The target was the VirK protein of Legionella, or possibly one domain of it, and the binder was a nanobody of 115 residues.

Target sequence: MKKTVLSLMAAAAFSVQAAELASFPEVADAVSHGQVLSFVWSVKNCVSEMPLPDVTTSIQPNAIMLIAGQLVTASDRHFTLNDPFLPGTPAFGYSKFELTADGKAALKITLMRAADYSKVKEYSIQCHLGNGLNIFTAG

Starting nanobody: QVQLQESGGGLVQAGGSLRLSCAVSGITINDYFMYWYRQAPGKQRELVAIILKKDRTIYADSAKGRFTISRDNTKNTVYLQMDNLKPEDTAVYYCNASRVGGDYWGQGTQVTVSS

Co-folded model of the target and the binder:
């Protein structure tokens, strides 16, 4: 009796996998329910006025908004010592993300000196949901 | 000066075909994501098709299997081949070039599909 119950309980303890949100309505729904989201940027699949490196980055933004059901915005600030434009100097990278209902995804990164927030460099890229930007729920 | 000029719209019978063109000057289309949108009277503008980097394409569900987006980088021109047209495809079709710092729209071309 106890063996069968224990086996079923162990089988039901599957770890939850991160689920990709492939459409704007899915992303908007996840934001409306307060889910923690991971934004994965595959920069080489995006467009910019600058050459784009082969970089993949994963960010869990600490502030996400759904505005008028048509715009998701997110932001993040990270600390770094190893930015190529400021090697060996403490810096903040401020990231602003914007996703519109048609799947256009914009990323703007502002590199600032940590000591006084003076701006060093800005990067801007355009990606698309499902191509250059993939969004996942936490698993 | 950036200019997007759509052409190739018109009146067509249901089941027919049209090919839209978007001739672009002032930017290089390969540096942008290129979009086709449409807007019927009294409705919100909706996405139809996208051509992304390395000619990867995405289609709205209403367009899949009937519409094909393509581009010719040597002519700096984007196309939308529309086959098996239906009355619900009646709309003004807009070409869009988009990236951060640049979002450009054409004036649109009318497509009318009679039943």
């Amino acid at each position: 009796m106890k063996k069968t119950v224990l086996s079923l309980m162990a089988a039901a303890a599957f770890s939850v996998q991160a689920a990709e949100l492939a459409s704007f309505p899915e992303v908007a729904d996840a934001v409306s329910h307060g889910q923690v989201l991971s934004f994965v940027w595959s920069v080489k699949n995006c467009v910019s006025e600058m050459p784009l490196p082969d970089v993949t980055t994963s960010i869990q933004p600490n502030a996400i908004m759904l505005i008028a059901g048509q715009l998701v915005t997110a932001s993040d600030r990270h600390f770094t010592l190893n930015d190529p434009f400021l090697p060996g100097t403490p810096a903040f990278g401020y990231s602003k993300f914007e996703l519109t209902a048609d799947g256009k995804a914009a990323l703007k990164i502002t590199l600032m000196r940590a000591a006084d927030y003076s701006k060093v460099k800005e990067y801007s890229i355009q990606c698309h949901l499902g191509n250059g930007l993939n969004i996942f729920t936490a698993g | 000066q950036v200019q997007l000029q759509e052409s190739g719209g018109g009146l067509v019978q249901a089941g027919g075909s049209l090919r839209l063109s978007c001739a672009v000057s002032g930017i290089t289309i390969n540096d942008y994501f290129m979009y086709w949108y449409r807007q019927a009277p009294g409705k919100q503008r909706e996405l139809v098709a996208i051509i992304l980097k390395k000619d990867r394409t995405i289609y709205a569900d209403s367009a899949k299997g009937r519409f094909t987006i393509s581009r010719d980088n040597t002519k700096n021109t984007v196309y939308l081949q529309m086959d098996n047209l239906k009355p619900e495809d009646t709309a003004v079709y807009y070409c869009n070039a988009s990236r951060v710092g640049g979002d450009y729209w054409g004036q649109g071309t009318q497509v009318t599909v009679s039943s």

The site combined strands, bearing the target's Lys104 and its stretch from Ser124 to Leu129, with loops that included Lys44 to Glu49 and Asp102. Residues are numbered sequentially along each chain, not by an antibody scheme. All structures and binding outcomes here were computed; none was measured.

## Mutant 1: positions 31 and 100

The first mutant had asparagine in place of Asp31 in CDR1 and isoleucine in place of Val100 in CDR3. Of the two designs, the starting nanobody was the better predicted binder.

Asp31 had only grazed the target's Val47, whereas Val100 nestled against the target's Ala106, Ser124, Ile125 and Gln126, making a backbone hydrogen bond to the last. The mutant could not be placed reliably. Isoleucine may have crowded the strands, but neither replacement was tested alone.

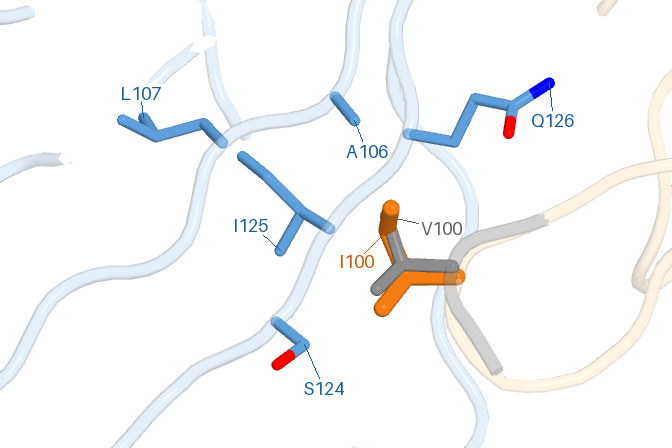
Isoleucine in place of Val100 near the target's Ala106 and Gln126, with the old side chain gray, the new one orange and target residues blue. In every panel, a dashed line is a polar contact in that particular model; the description keeps to bonds found in a majority of the models.

## Mutant 2: position 100

Putting phenylalanine in place of Val100 loosened the predicted grip on the target.

No dependable pose emerged. Valine is compact, and an aromatic ring probably needed more room than the target's strands offered, a reading that also fitted the isoleucine mutant.

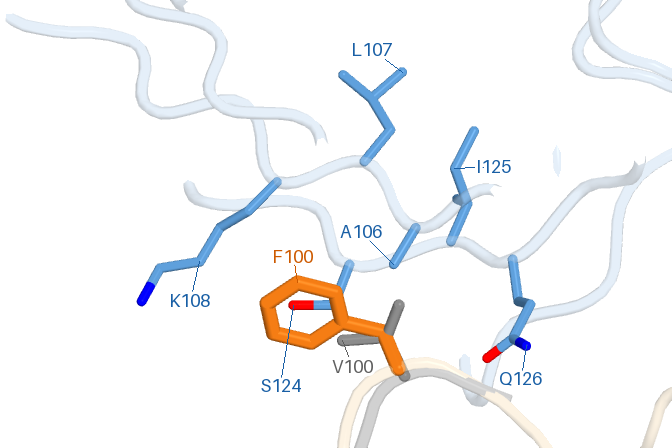
Phenylalanine in place of Val100, with the target's Ala106, Lys108 and Gln126.

## Mutant 3: position 33

Carrying tryptophan in place of Phe33 in CDR1, the nanobody was expected to attach far less firmly.

Phe33 had bridged loop and strand, touching the target's Cys46, Val47, Gln126, Cys127 and His128. The mutant's position was uncertain, but a residue with so many neighbours plausibly had no space for a second ring.

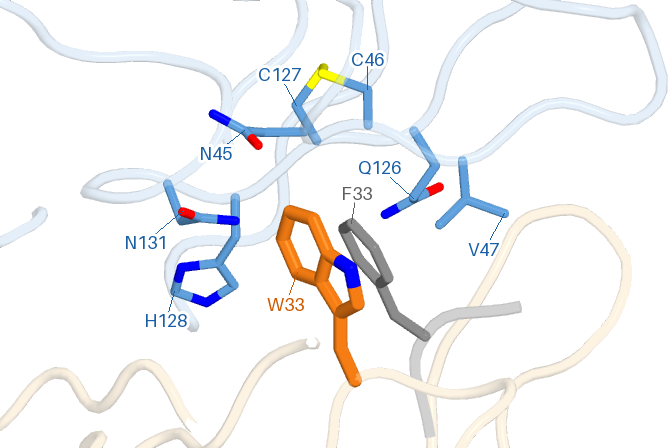
Tryptophan in place of Phe33, among the target's Cys46, Val47, Gln126 and His128.

## Mutant 4: position 99

With asparagine in place of Arg99 in CDR3, the modelled complex was less stable.

Arg99 had lain along the target's Ser48, Glu49 and Gln126. Asparagine's short, polar side chain may have covered this surface poorly, though there was no trustworthy pose to check.

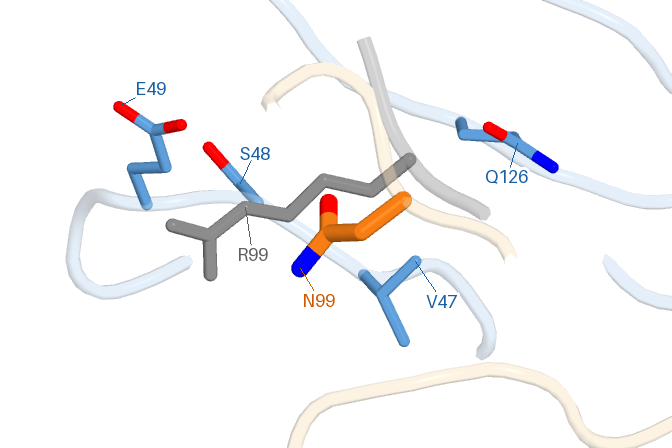
Asparagine in place of Arg99, near the target's Ser48, Glu49 and Gln126.

## Mutant 5: position 33

With tyrosine in place of Phe33, the nanobody was predicted to bind about as before.

Tyrosine kept most of the ring's packing and formed hydrogen bonds to the target's backbone at Asn45, His128 and Asn131. Meanwhile, the binder's Lys53 lost its bond to the backbone of the target's Cys46. That loss, or the cost of stripping water from a hydroxyl, may have cancelled the gain. Phe33 stayed.

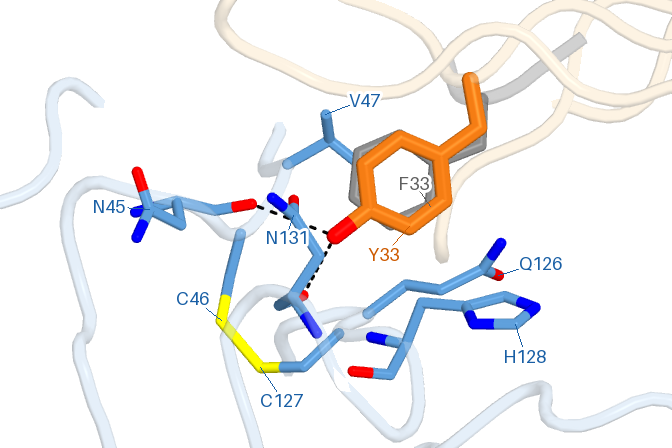
Tyrosine in place of Phe33, with the target's Asn45, His128 and Asn131.

## Mutant 6: position 99

The next mutant had threonine in place of Arg99. Neither it nor the best design so far was clearly the better predicted binder.

Threonine rested against the target's Val47 and Glu49 and hydrogen-bonded to the backbone of Ser48. Elsewhere, the binder's Tyr32 gained a bond to Glu49 and its Arg56 met Asn131, while its Tyr37 and Asn96 lost their bonds to the target's Asp102 and Lys104. The exchange looked even, suggesting that length and charge were not essential here. Arg99 was retained.

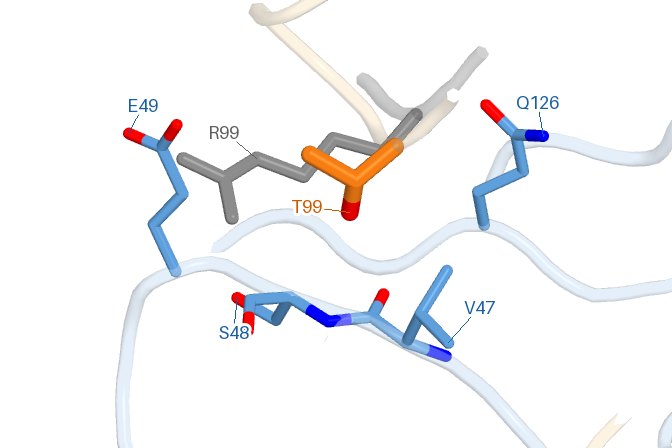
Threonine in place of Arg99, beside the target's Val47, Ser48 and Glu49.

## Mutant 7: position 53

Introducing tryptophan in place of Lys53 in CDR2 greatly weakened the computed hold on the target.

Lysine had donated a hydrogen bond to the backbone of the target's Cys46. The mutant yielded no convincing pose; a broad, rigid ring perhaps could not follow the loop as a flexible, positive chain could.

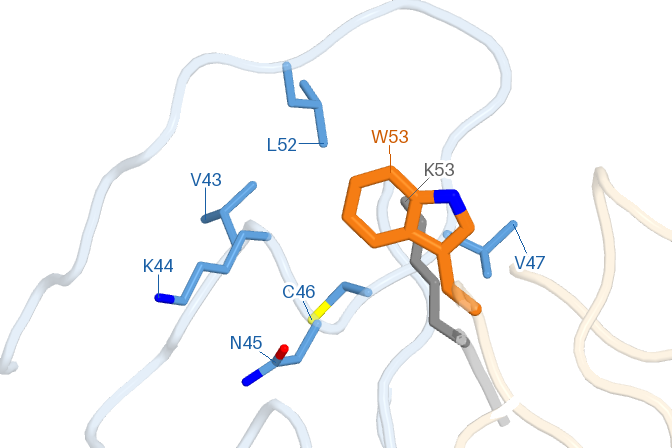
Tryptophan in place of Lys53, near the target's Asn45, Cys46 and Val47.

## Mutant 8: position 53

Carrying arginine in place of Lys53, the nanobody was expected to attach with about equal firmness.

Arginine preserved the bond to the target's Cys46 backbone and leaned on Asn45, Cys46 and Val47. Also long and positive, it apparently did the same job, and its extra contacts brought no clear benefit. Lysine remained.

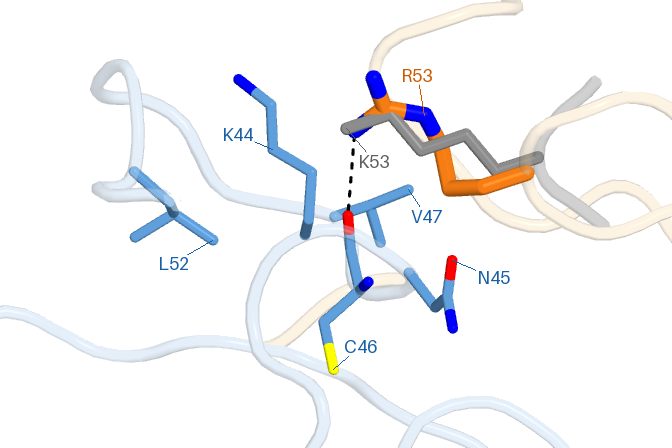
Arginine in place of Lys53, against the target's Asn45, Cys46 and Val47.

## Mutant 9: positions 98 and 99

With arginine in place of Ser98 and phenylalanine in place of Arg99, both in CDR3, the predicted complex was much less stable.

Ser98 had sat against the target's Lys104, so arginine could have brought both crowding and repulsion. Phenylalanine may also have suited the polar Ser48 and Glu49 poorly. The pose was unresolved, and the two effects could not be separated.

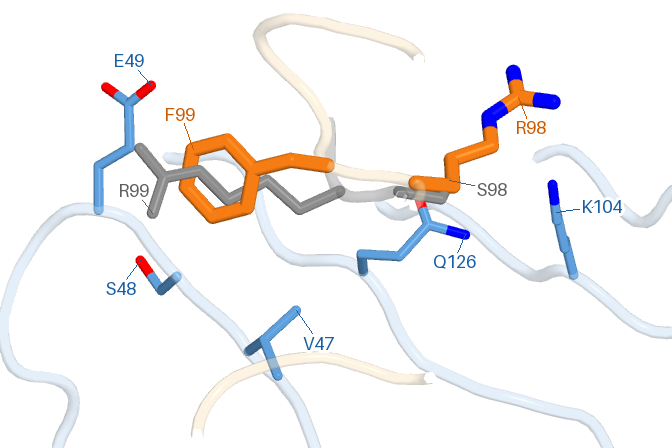
Arginine in place of Ser98 and phenylalanine in place of Arg99, near the target's Glu49 and Lys104.

## Mutant 10: position 58

With lysine in place of Ile58 in CDR2, the nanobody was predicted to bind far more avidly.

Isoleucine had merely brushed the target's His128. Lysine reached the backbone of Leu129 and made a hydrogen bond, something a hydrocarbon side chain cannot do. Turning a nearly idle position into a polar anchor probably explained the gain. This mutant became the best design so far.

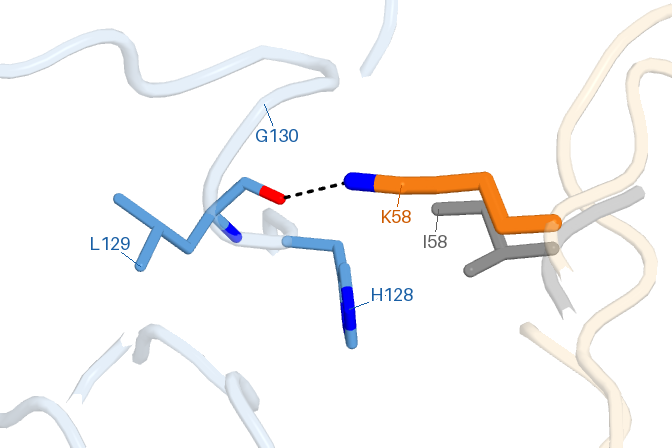
Lysine in place of Ile58, with the target's His128, Leu129 and Gly130.

## Mutant 11: positions 35 and 103

This mutant added tryptophan in place of Tyr35 in CDR1 and tyrosine in place of Asp103 in CDR3. The best design so far was by far the better predicted binder.

Tyr35 had touched the target's Lys104 and His128, hydrogen-bonding to the latter, and Asp103 had formed a salt bridge with Lys104. No reliable pose was found. Losing the hydroxyl, losing the charge or adding bulk could each have contributed.

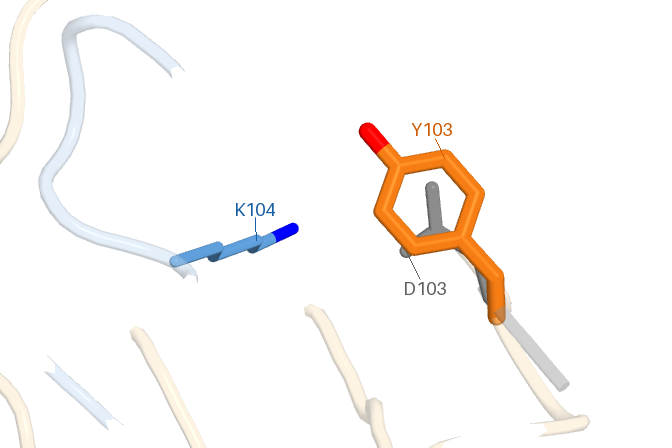
Tyrosine in place of Asp103 near the target's Lys104, with the mutant laid onto the earlier design's pose.

## Mutant 12: position 101

Putting serine in place of Gly101 in CDR3 left the predicted grip essentially unchanged.

Glycine had made no lasting contact, while serine touched and hydrogen-bonded to the target's Glu49. Such a bond may simply have substituted for one with water. The replacement was not kept.

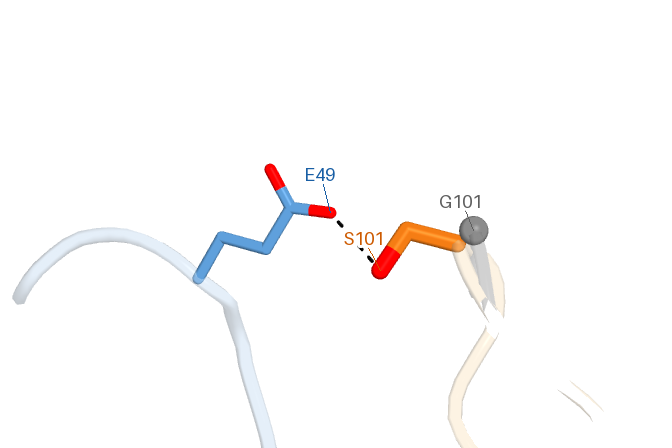
Serine in place of Gly101, beside the target's Glu49.

## Mutant 13: positions 33 and 50

Carrying leucine in place of Phe33 and leucine in place of Ile50 in CDR2, the nanobody was expected to attach more firmly.

Leu33 still met the target's Val47, Gln126 and Cys127, but not Cys46 or His128. Leu50 lay against His128, as isoleucine had. The binder's Lys53 lost its contact with Asn45 and its bond to Cys46. The contacts therefore did not explain the gain, although the leucines may have fitted with less strain. Both were carried forward, with neither credited alone.

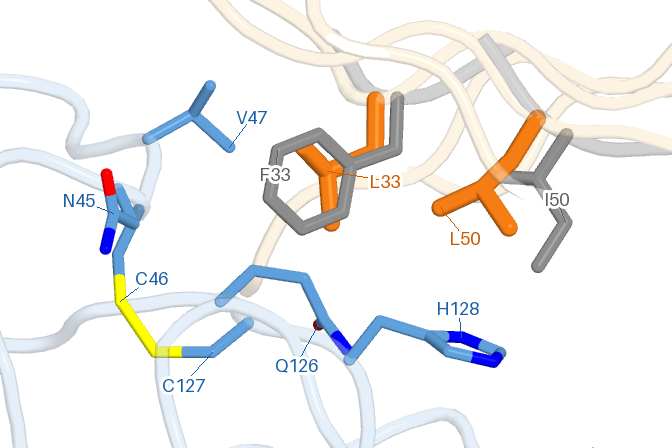
Leucines in place of Phe33 and Ile50, near the target's Val47, Gln126, Cys127 and His128.

## Mutant 14: positions 99 and 103

With glutamine in place of Arg99 and asparagine in place of Asp103, the computed complex was far less stable.

Glutamine kept arginine's contacts with the target's Val47, Ser48 and Glu49, adding a bond to the Glu49 backbone. Asn103, similar in shape to aspartate but uncharged, lost the salt bridge and scarcely reached the target's Lys104. That loss was the likelier cause, though it was not isolated.

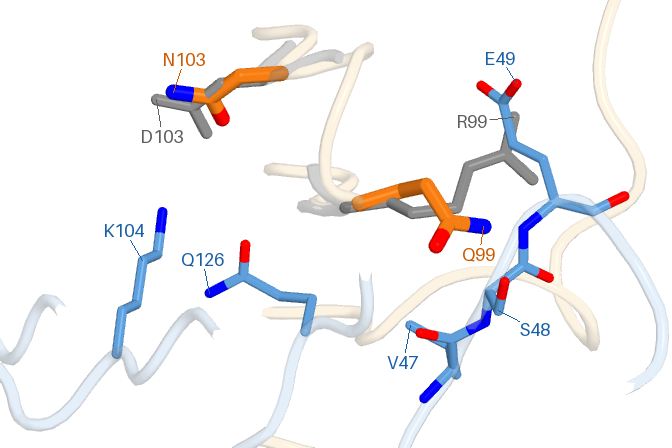
Glutamine in place of Arg99 and asparagine in place of Asp103, with the target's Glu49 and Lys104.

## Mutant 15: positions 50 and 99

With isoleucine back in place of Leu50 and asparagine in place of Arg99, the nanobody was predicted to bind much less avidly.

Ile50 still touched the target's His128, and the binder's Val100 picked up a contact with Ile125. Asn99, however, retained only Val47, giving up Ser48 and Glu49. This echoed asparagine's earlier setback, although undoing Leu50 may also have mattered.

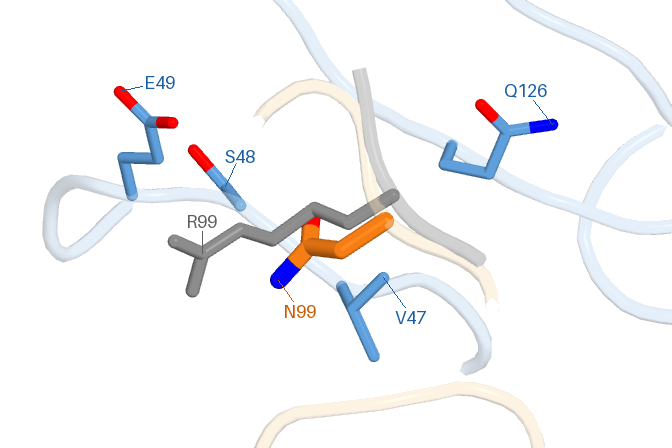
Asparagine in place of Arg99, with the target's Val47, Ser48 and Glu49.

## Mutant 16: position 35

This mutant had aspartate in place of Tyr35. It was a far poorer predicted binder than the best design so far.

An acid near the target's Lys104 might seem attractive, but aspartate was probably too short to replace the ring's packing and the hydroxyl's bond to His128. The mutant's placement remained uncertain.

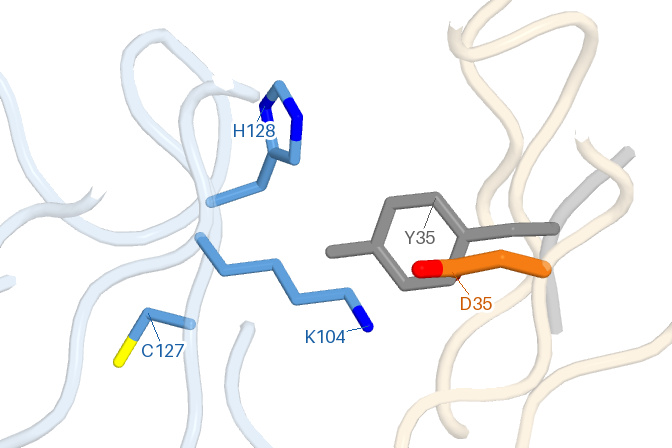
Aspartate in place of Tyr35, near the target's Lys104 and His128.

## Mutant 17: position 53

Introducing aspartate in place of Lys53 sharply loosened the modelled grip.

Lysine had by then rested on the target's Val47; aspartate made no persistent contact. The binder's Leu52 shifted from Asn131 to Asn45, its Arg56 bonded to the Lys44 backbone, and its Arg99 formed a salt bridge with Glu49. However, the binder's Tyr37 and Lys58 lost their bonds to Asp102 and Leu129. A short, negative side chain seemed to unsettle the wider interface.

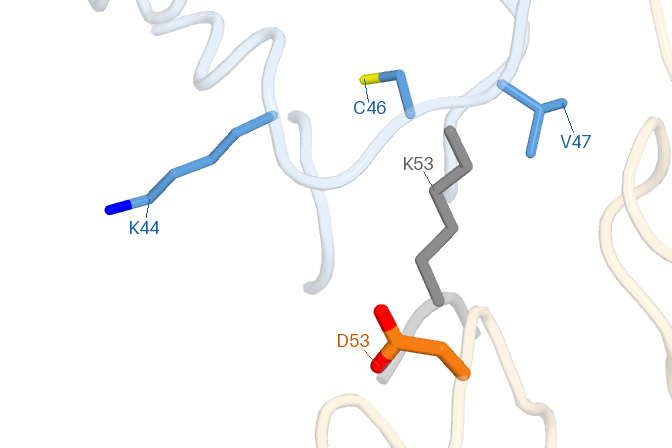
Aspartate in place of Lys53, near the target's Lys44, Cys46 and Val47.

## What the predictions favored

The best design overall was mutant 13, carrying Leu33, Leu50 and Lys58. Its interface was modelled with confidence, and it was predicted to bind far better than the starting nanobody.

Final nanobody: QVQLQESGGGLVQAGGSLRLSCAVSGITINDYLMYWYRQAPGKQRELVALILKKDRTKYADSAKGRFTISRDNTKNTVYLQMDNLKPEDTAVYYCNASRVGGDYWGQGTQVTVSS

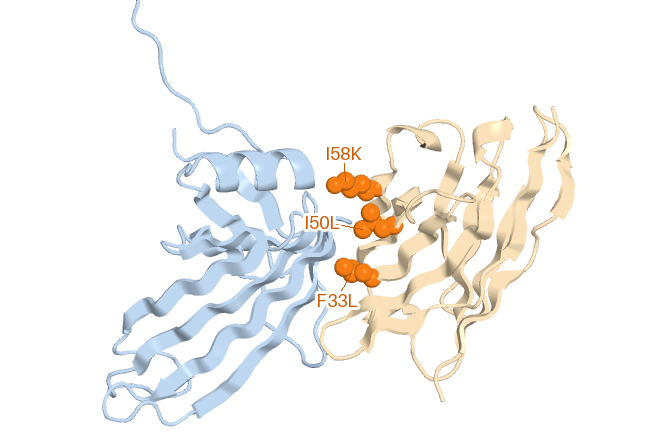
The final complex, with the target pale blue, the binder pale orange and the changed side chains as orange spheres.

The predictions favored a lysine at binder position 58 that reached the target's Leu129 backbone, with leucines at 33 and 50 against Val47 and the strand from Gln126 to His128. Around the target's Lys104, they favored keeping the binder's acidic Asp103, small Ser98 and hydrogen-bonding Asn96, alongside Tyr35 and Tyr37, which bonded to the target's His128 and Asp102. Binder position 100 suited compact valine, 53 a long, positive side chain, and 99 arginine or, in the starting design, threonine.

They disfavored tryptophan at 33 or 53, phenylalanine at 100, aspartate at 35 or 53, asparagine at 99, and both combinations that removed the charge at 103. Extra hydrogen bonds alone did not reliably improve predicted binding, so each had to be weighed against what the rest of the interface gave up.